User: How can a nanobody grip a surface where greasy side chains lie among charged ones? The target is an antibiotic biosynthesis monooxygenase from a Rhodospirillales bacterium, and both chains are numbered sequentially, not by an antibody scheme.

Target: MAKFVVVVLFKAKPGHLEEIRSLMMANAEISVAEEENCYQFDVVRRQDDENAFIFYETYKDLASFEYHLTTDHSIAFNAKLKEMGDKTERIPMRCEMISG

Starting nanobody: EVQLQASGGGFVQPGGSLRLSCAASGATSNAVMMGWFRQAPGKEREFVSAISTSGDDTHYYADSVKGRFTISRDNSKNTVYLQMNSLRAEDTATYYCAWLFRLPGDEYEWYWGQGTQVTVSS

A model of the two together, with the target as the first chain:
């Protein structure tokens, strides 16, 4: 069964990770805990760059992901990213699950 | 570019009703969610209600307002409404309308209107 998947490449400039770390982790943890249709939100750190992360997020459908964008935890994270400007980089990719 | 005009706030007694309106001007074809947030003094902004732009227009409500508030829209006027019934003192807040737009590059952005004050007091 196809599920809606978002993969995000995320990187903070050296020295700026701590400004966003708690909001980054809260967004992941609260999304799974409180959103009925957010099934998975994994945050992994690259082994070759302590400031580079990948988010692997799965949702029931596109509407469930767009609902996620209305939540306090996602808005807080994204508002902080906007405030930080070029101190962070983010490349979201919307995907279709083709396995499992 | 997109501008949101919120109106309809005011003073009301507990148990009363108010209807908020949020009219959008500019290019709105990429809007995917339209809704309301609120912020009480000394508290963080919180989600109140939103309507998605699906074929079925899915409606969302925070638990604290379910059964009392109703969101609706009029696409011909690019306007979203929030009917607030059975108002309580804890509903006192500045209410902000906000529209979520889908942008190129798999990005999204919230556009925020000016707040309108709702005060529920004896």
């Amino acid at each position: 069964m196809a599920k809606f998947v978002v993969v995000v490449l995320f990187k903070a400039k050296p020295g700026h990770l701590e400004e966003i770390r708690s909001l980054m982790m809260a967004n992941a943890e609260i999304s799974v805990a409180e959103e009925e249709n957010c099934y998975q939100f994994d945050v992994v750190r690259r082994q070759d760059d302590e400031n580079a992360f990948i988010f692997y997020e799965t949702y029931k459908d596109l509407a469930s992901f767009e609902y996620h964008l209305t939540t306090d935890h996602s808005i807080a994270f994204n508002a902080k990213l906007k405030e930080m400007g070029d101190k962070t980089e983010r490349i979201p990719m919307r995907c279709e699950m083709i396995s499992g | 570019e997109v501008q949101l005009q919120a109106s309809g706030g005011g003073f009301v007694q507990p148990g009363g009703s108010l209807r908020l309106s949020c009219a959008a001007s500019g290019a709105t074809s990429n809007a995917v969610m339209m809704g309301w947030f609120r912020q009480a003094p000394g508290k963080e902004r919180e989600f109140v209600s939103a309507i998605s732009t699906s074929g079925d227009d899915t409606h969302y409500y925070a638990d604290s307002v379910k059964g009392r508030f109703t969101i609706s829209r009029d696409n011909s006027k690019n306007t979203v409404y929030l009917q607030m019934n059975s108002l309580r003192a804890e509903d006192t807040a500045t209410y902000y309308c906000a529209w979520l737009f889908r942008l190129p590059g798999d990005e999204y952005e919230w556009y925020w209107g000016q707040g309108t004050q709702v005060t529920v007091s004896s």

Model: It has to cover nonpolar groups while leaving charges with water or a partner. The target offers F65, E66, Y67, L69, T70, D72 and I75 on helices, and V6, P92 and R94 on strands. All structures and binding outcomes here are computed predictions, not measurements.

User: Is binding impaired by M33→R + D106→T?

Model: Yes, severely, in the prediction. Originally, M33 in CDR1 rests on the target's T70, while D106 in CDR3 touches its P92 and forms a salt bridge with its R94. The variant has no reliable pose, so neither edit can be singled out.

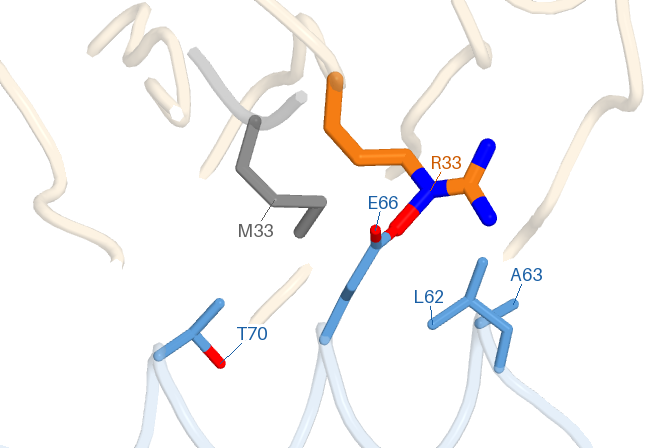
M33→R near target L62, A63, E66 and T70, with the old side chain gray, the new orange and target residues blue. Dashes in these pictures mark polar contacts in a single prediction; the discussion ignores those that don't recur across predictions.

User: What happens to binding with G105→F?

Model: It is predicted to stay put. Glycine and phenylalanine alike only graze the target's P92, so this CDR3 position seems to give a ring little to cover.

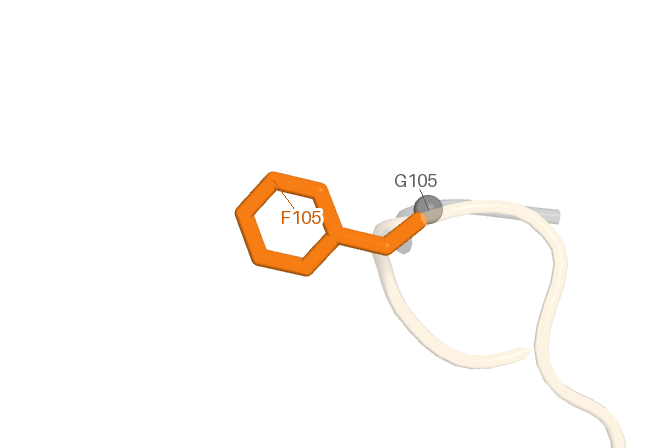
G105→F, with no target residue close enough to draw.

User: Would R102→Y + D106→Y bind weaker than the incumbent, or stronger?

Model: Probably neither; the prediction is roughly equal. In CDR3, Y102 replaces an arginine unfavorably close to the target's R94, and hydrogen-bonds to that residue. Y106 keeps contact with target P92 but gives up the salt bridge. Gains and losses may cancel.

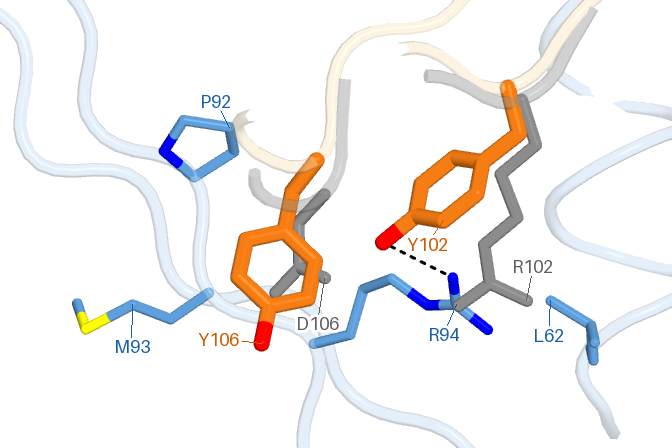
R102→Y + D106→Y near target L62, P92, M93 and R94.

User: Is binding impaired by V32→F + L100→V?

Model: Yes, the predicted loss is large. V32 in CDR1 normally lies against the target's E66, and L100 in CDR3 against its L69. Enlarging one and shortening the other may spoil the fit, but no dependable pose emerges to show how.

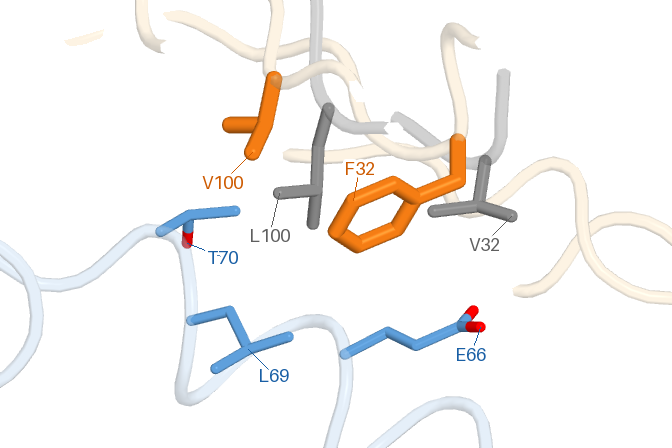
V32→F + L100→V near target E66, L69 and T70.

User: What happens with M33→I?

Model: Predicted binding holds steady. Isoleucine keeps the nonpolar contact with the target's T70 and also reaches its E66. That glutamate trades a hydrogen bond with the binder's Y108 for one with its S52, apparently an even exchange.

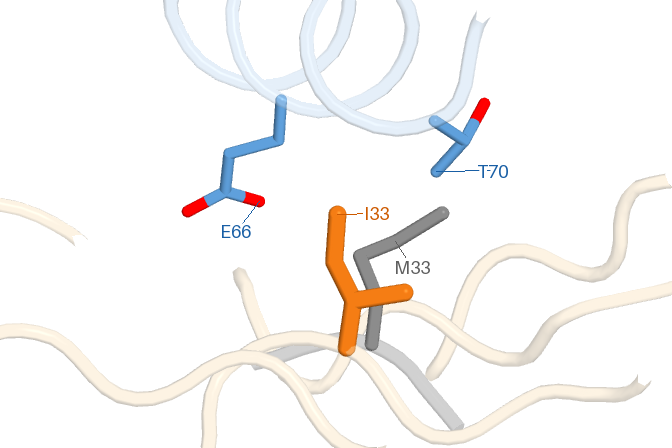
M33→I near target E66 and T70.

User: Would D106→M bind weaker or stronger?

Model: Stronger, by prediction, and it becomes the incumbent. Methionine gives up the salt bridge but still lies against the target's P92 and R94, and now reaches its V6 and F65. Covering this greasy patch plausibly outweighs an exposed ion pair. The binder's R102 also escapes repulsion from R94 and pairs with target E66.

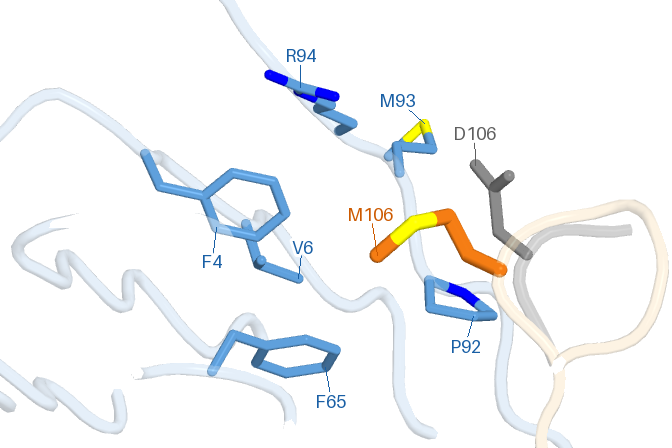
D106→M near target V6, F65, P92 and R94.

User: Is binding impaired by L100→I + W110→R?

Model: Yes, it is predicted to weaken. I100 touches the target's L69 and adds T70. In CDR3, R110 keeps tryptophan's contact with target I75, loses T70 and hydrogen-bonds to the L69 backbone. A charge beside I75 may be costly, though altered branching at 100 could also matter.

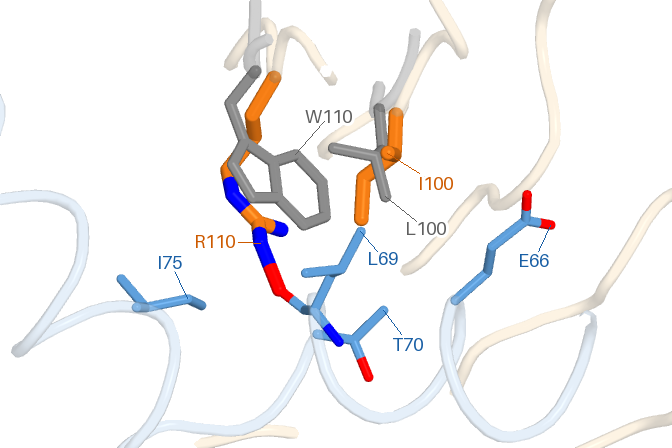
L100→I + W110→R near target E66, L69, T70 and I75.

User: What happens with L100→G + E107→V?

Model: Modelled binding falls sharply, with no trustworthy pose. Glycine removes the side chain covering the target's L69, whereas E107 in CDR3 only brushes its R90 and P92. That makes the lost leucine the likelier cause, though this pair cannot prove it.

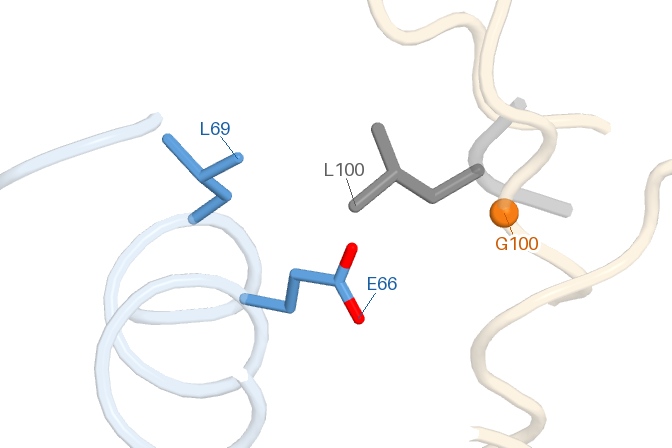
L100→G near target E66 and L69.

User: Would V32→I bind weaker or stronger?

Model: Much weaker, the prediction says. Isoleucine loses valine's contact with the target's E66 and only skims L69. The pose shifts, breaking the binder's R102 salt bridge and the backbone hydrogen bond between its framework F47 and target D72. There seems to be no room for an extra carbon.

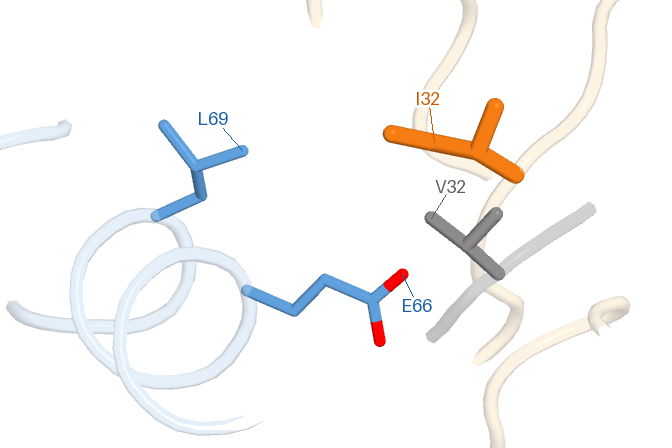
V32→I near target E66 and L69.

User: Is binding impaired by E107→D + Y108→N?

Model: Yes, heavily, in a prediction that finds no convincing pose. Y108 in CDR3 spreads over the target's F65, E66 and L69 and hydrogen-bonds to E66. Asparagine lacks that broad ring, which probably matters more than shortening the peripheral E107.

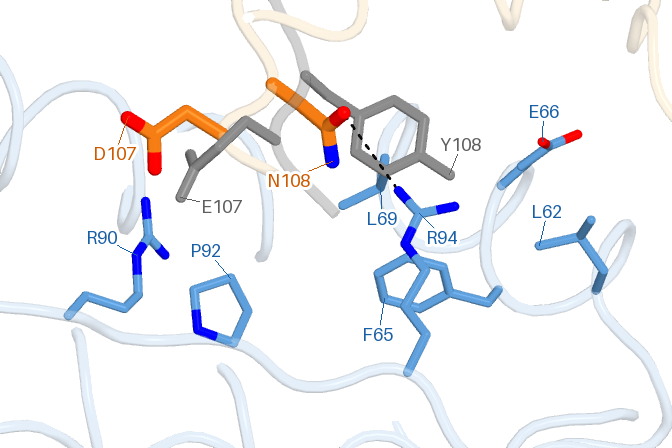
E107→D + Y108→N near target F65, E66, L69, R90 and P92.

User: What happens with N30→G?

Model: Binding is expected to stay about the same. Neither residue at this CDR1 position makes lasting contact with the target.

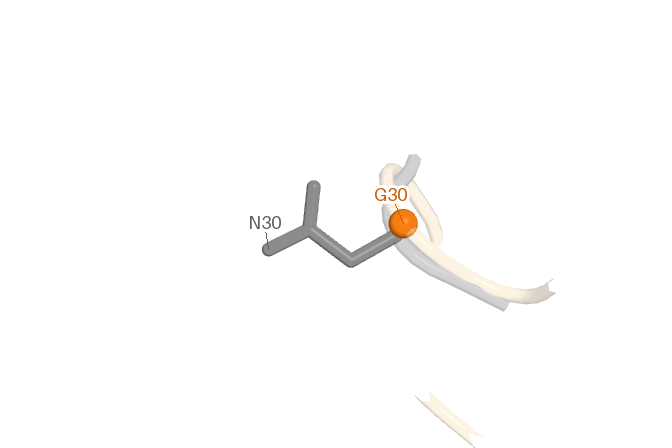
N30→G, with no target residue close enough to draw.

User: Would G105→S + Y108→Q bind weaker or stronger?

Model: Far weaker, as modelled, and without a reliable pose. Position 105 has already tolerated phenylalanine, so suspicion falls on 108. Glutamine can form hydrogen bonds but presumably cannot cover the target's F65 and L69 as tyrosine does.

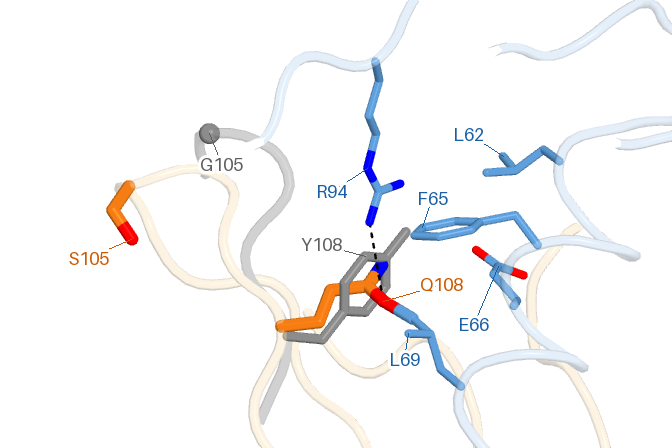
G105→S + Y108→Q near target F65, E66, L69 and R94.

User: Is binding impaired by R102→T?

Model: Yes, a drop is predicted. Threonine loses the salt bridge to the target's E66 and makes no lasting contact, while the binder's Y108 also lets go of E66. Since tyrosine was tolerated at 102 alongside D106→Y, reaching a polar partner may matter more than charge itself.

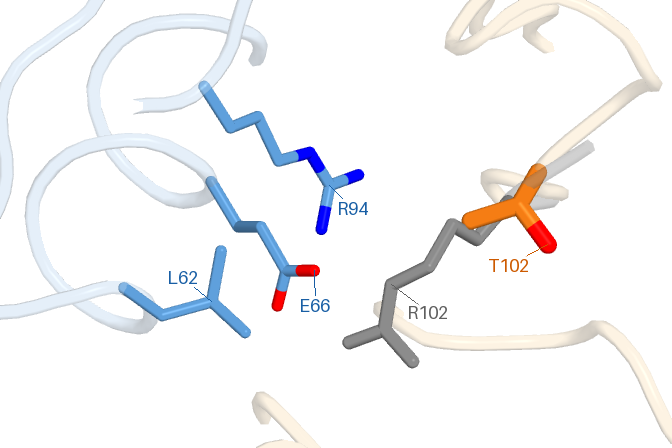
R102→T near target L62, E66 and R94.

User: What happens with V32→T + L100→V?

Model: Predicted binding goes down. Threonine, close to valine in shape, still sits against the target's E66, but V100 loses L69 and scarcely reaches T70. Either a shorter 100 or a more polar 32 could be responsible.

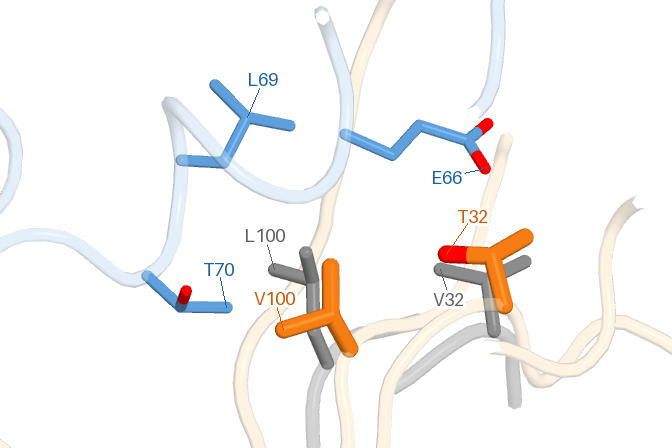
V32→T + L100→V near target E66, L69 and T70.

User: Would L100→F bind weaker or stronger?

Model: Much weaker, by prediction. The ring keeps the target's L69 and adds T70, but the framework pays: F37 leaves target I75, and F47 loses target T70 and D72. The extra bulk probably props the surfaces apart.

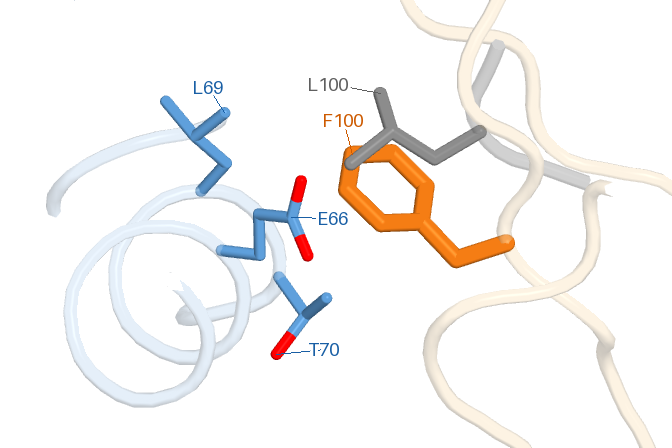
L100→F near target E66, L69 and T70.

User: Is binding impaired by E107→Q + W110→L?

Model: Not at all; it is predicted to be greatly enhanced, making this the incumbent. Q107 sheds a charge and only brushes the target's P92. L110 keeps target I75 but releases T70, while the binder's L100 spreads onto target E66 and T70. A smaller nonpolar neighbor may let L100 settle closer, but neither edit is tested alone.

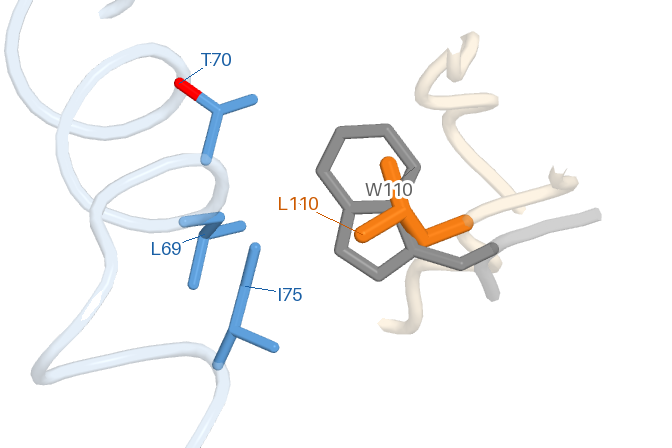
W110→L near target L69, T70 and I75.

User: What happens with L100→E + Y108→K?

Model: Computed binding drops steeply, and no credible pose remains. Both original residues cover the target's E66 and L69. Their replacements would bring charges against L69, and E100 would face a like charge in E66, so either edit could do the damage.

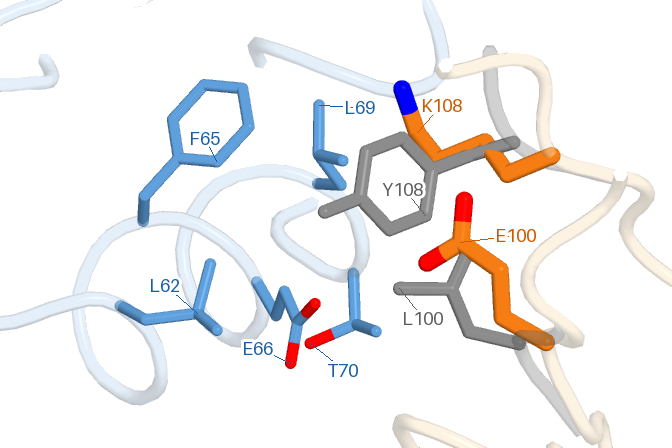
L100→E + Y108→K laid onto the earlier design's pose, near target F65, E66, L69 and T70.

User: Which design is best overall?

Model: The one carrying D106→M + E107→Q + W110→L. It has a confidently modelled interface and is predicted to bind far better than the start.

Final nanobody: EVQLQASGGGFVQPGGSLRLSCAASGATSNAVMMGWFRQAPGKEREFVSAISTSGDDTHYYADSVKGRFTISRDNSKNTVYLQMNSLRAEDTATYYCAWLFRLPGMQYELYWGQGTQVTVSS

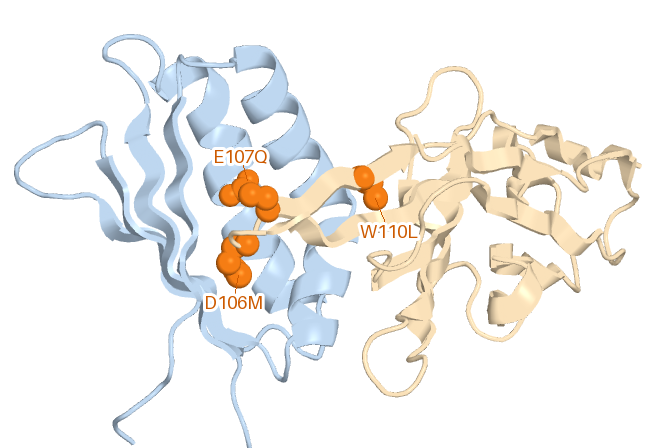
The final complex, with the target pale blue, the binder pale orange and side chains that differ from the start as orange spheres.

User: What does this target want from a binder?

Model: The predictions favor closely fitted nonpolar side chains with a few polar links. On the binder, that means valine at 32 against target E66, leucine at 100 and tyrosine at 108 over target L69, and methionine at 106 reaching target V6 and F65. Leucine at 110 beside target I75 is favored together with glutamine at 107, and arginine at 102 supplies a partner for target E66.

The framework matters too: F37 and W112 meet target I75, while F47 and Y60 meet target Y67. Every modelled pose that loses the F47 backbone bond to target D72 fares worse.

Binder positions 30 and 105 look permissive, and 33 accepts methionine or isoleucine. The predictions argue against extra bulk at 32 or 100 and a short side chain at 102. From paired edits only, they also discourage shrinking 100, replacing the ring at 108, and adding charge at 33, 100 or 110.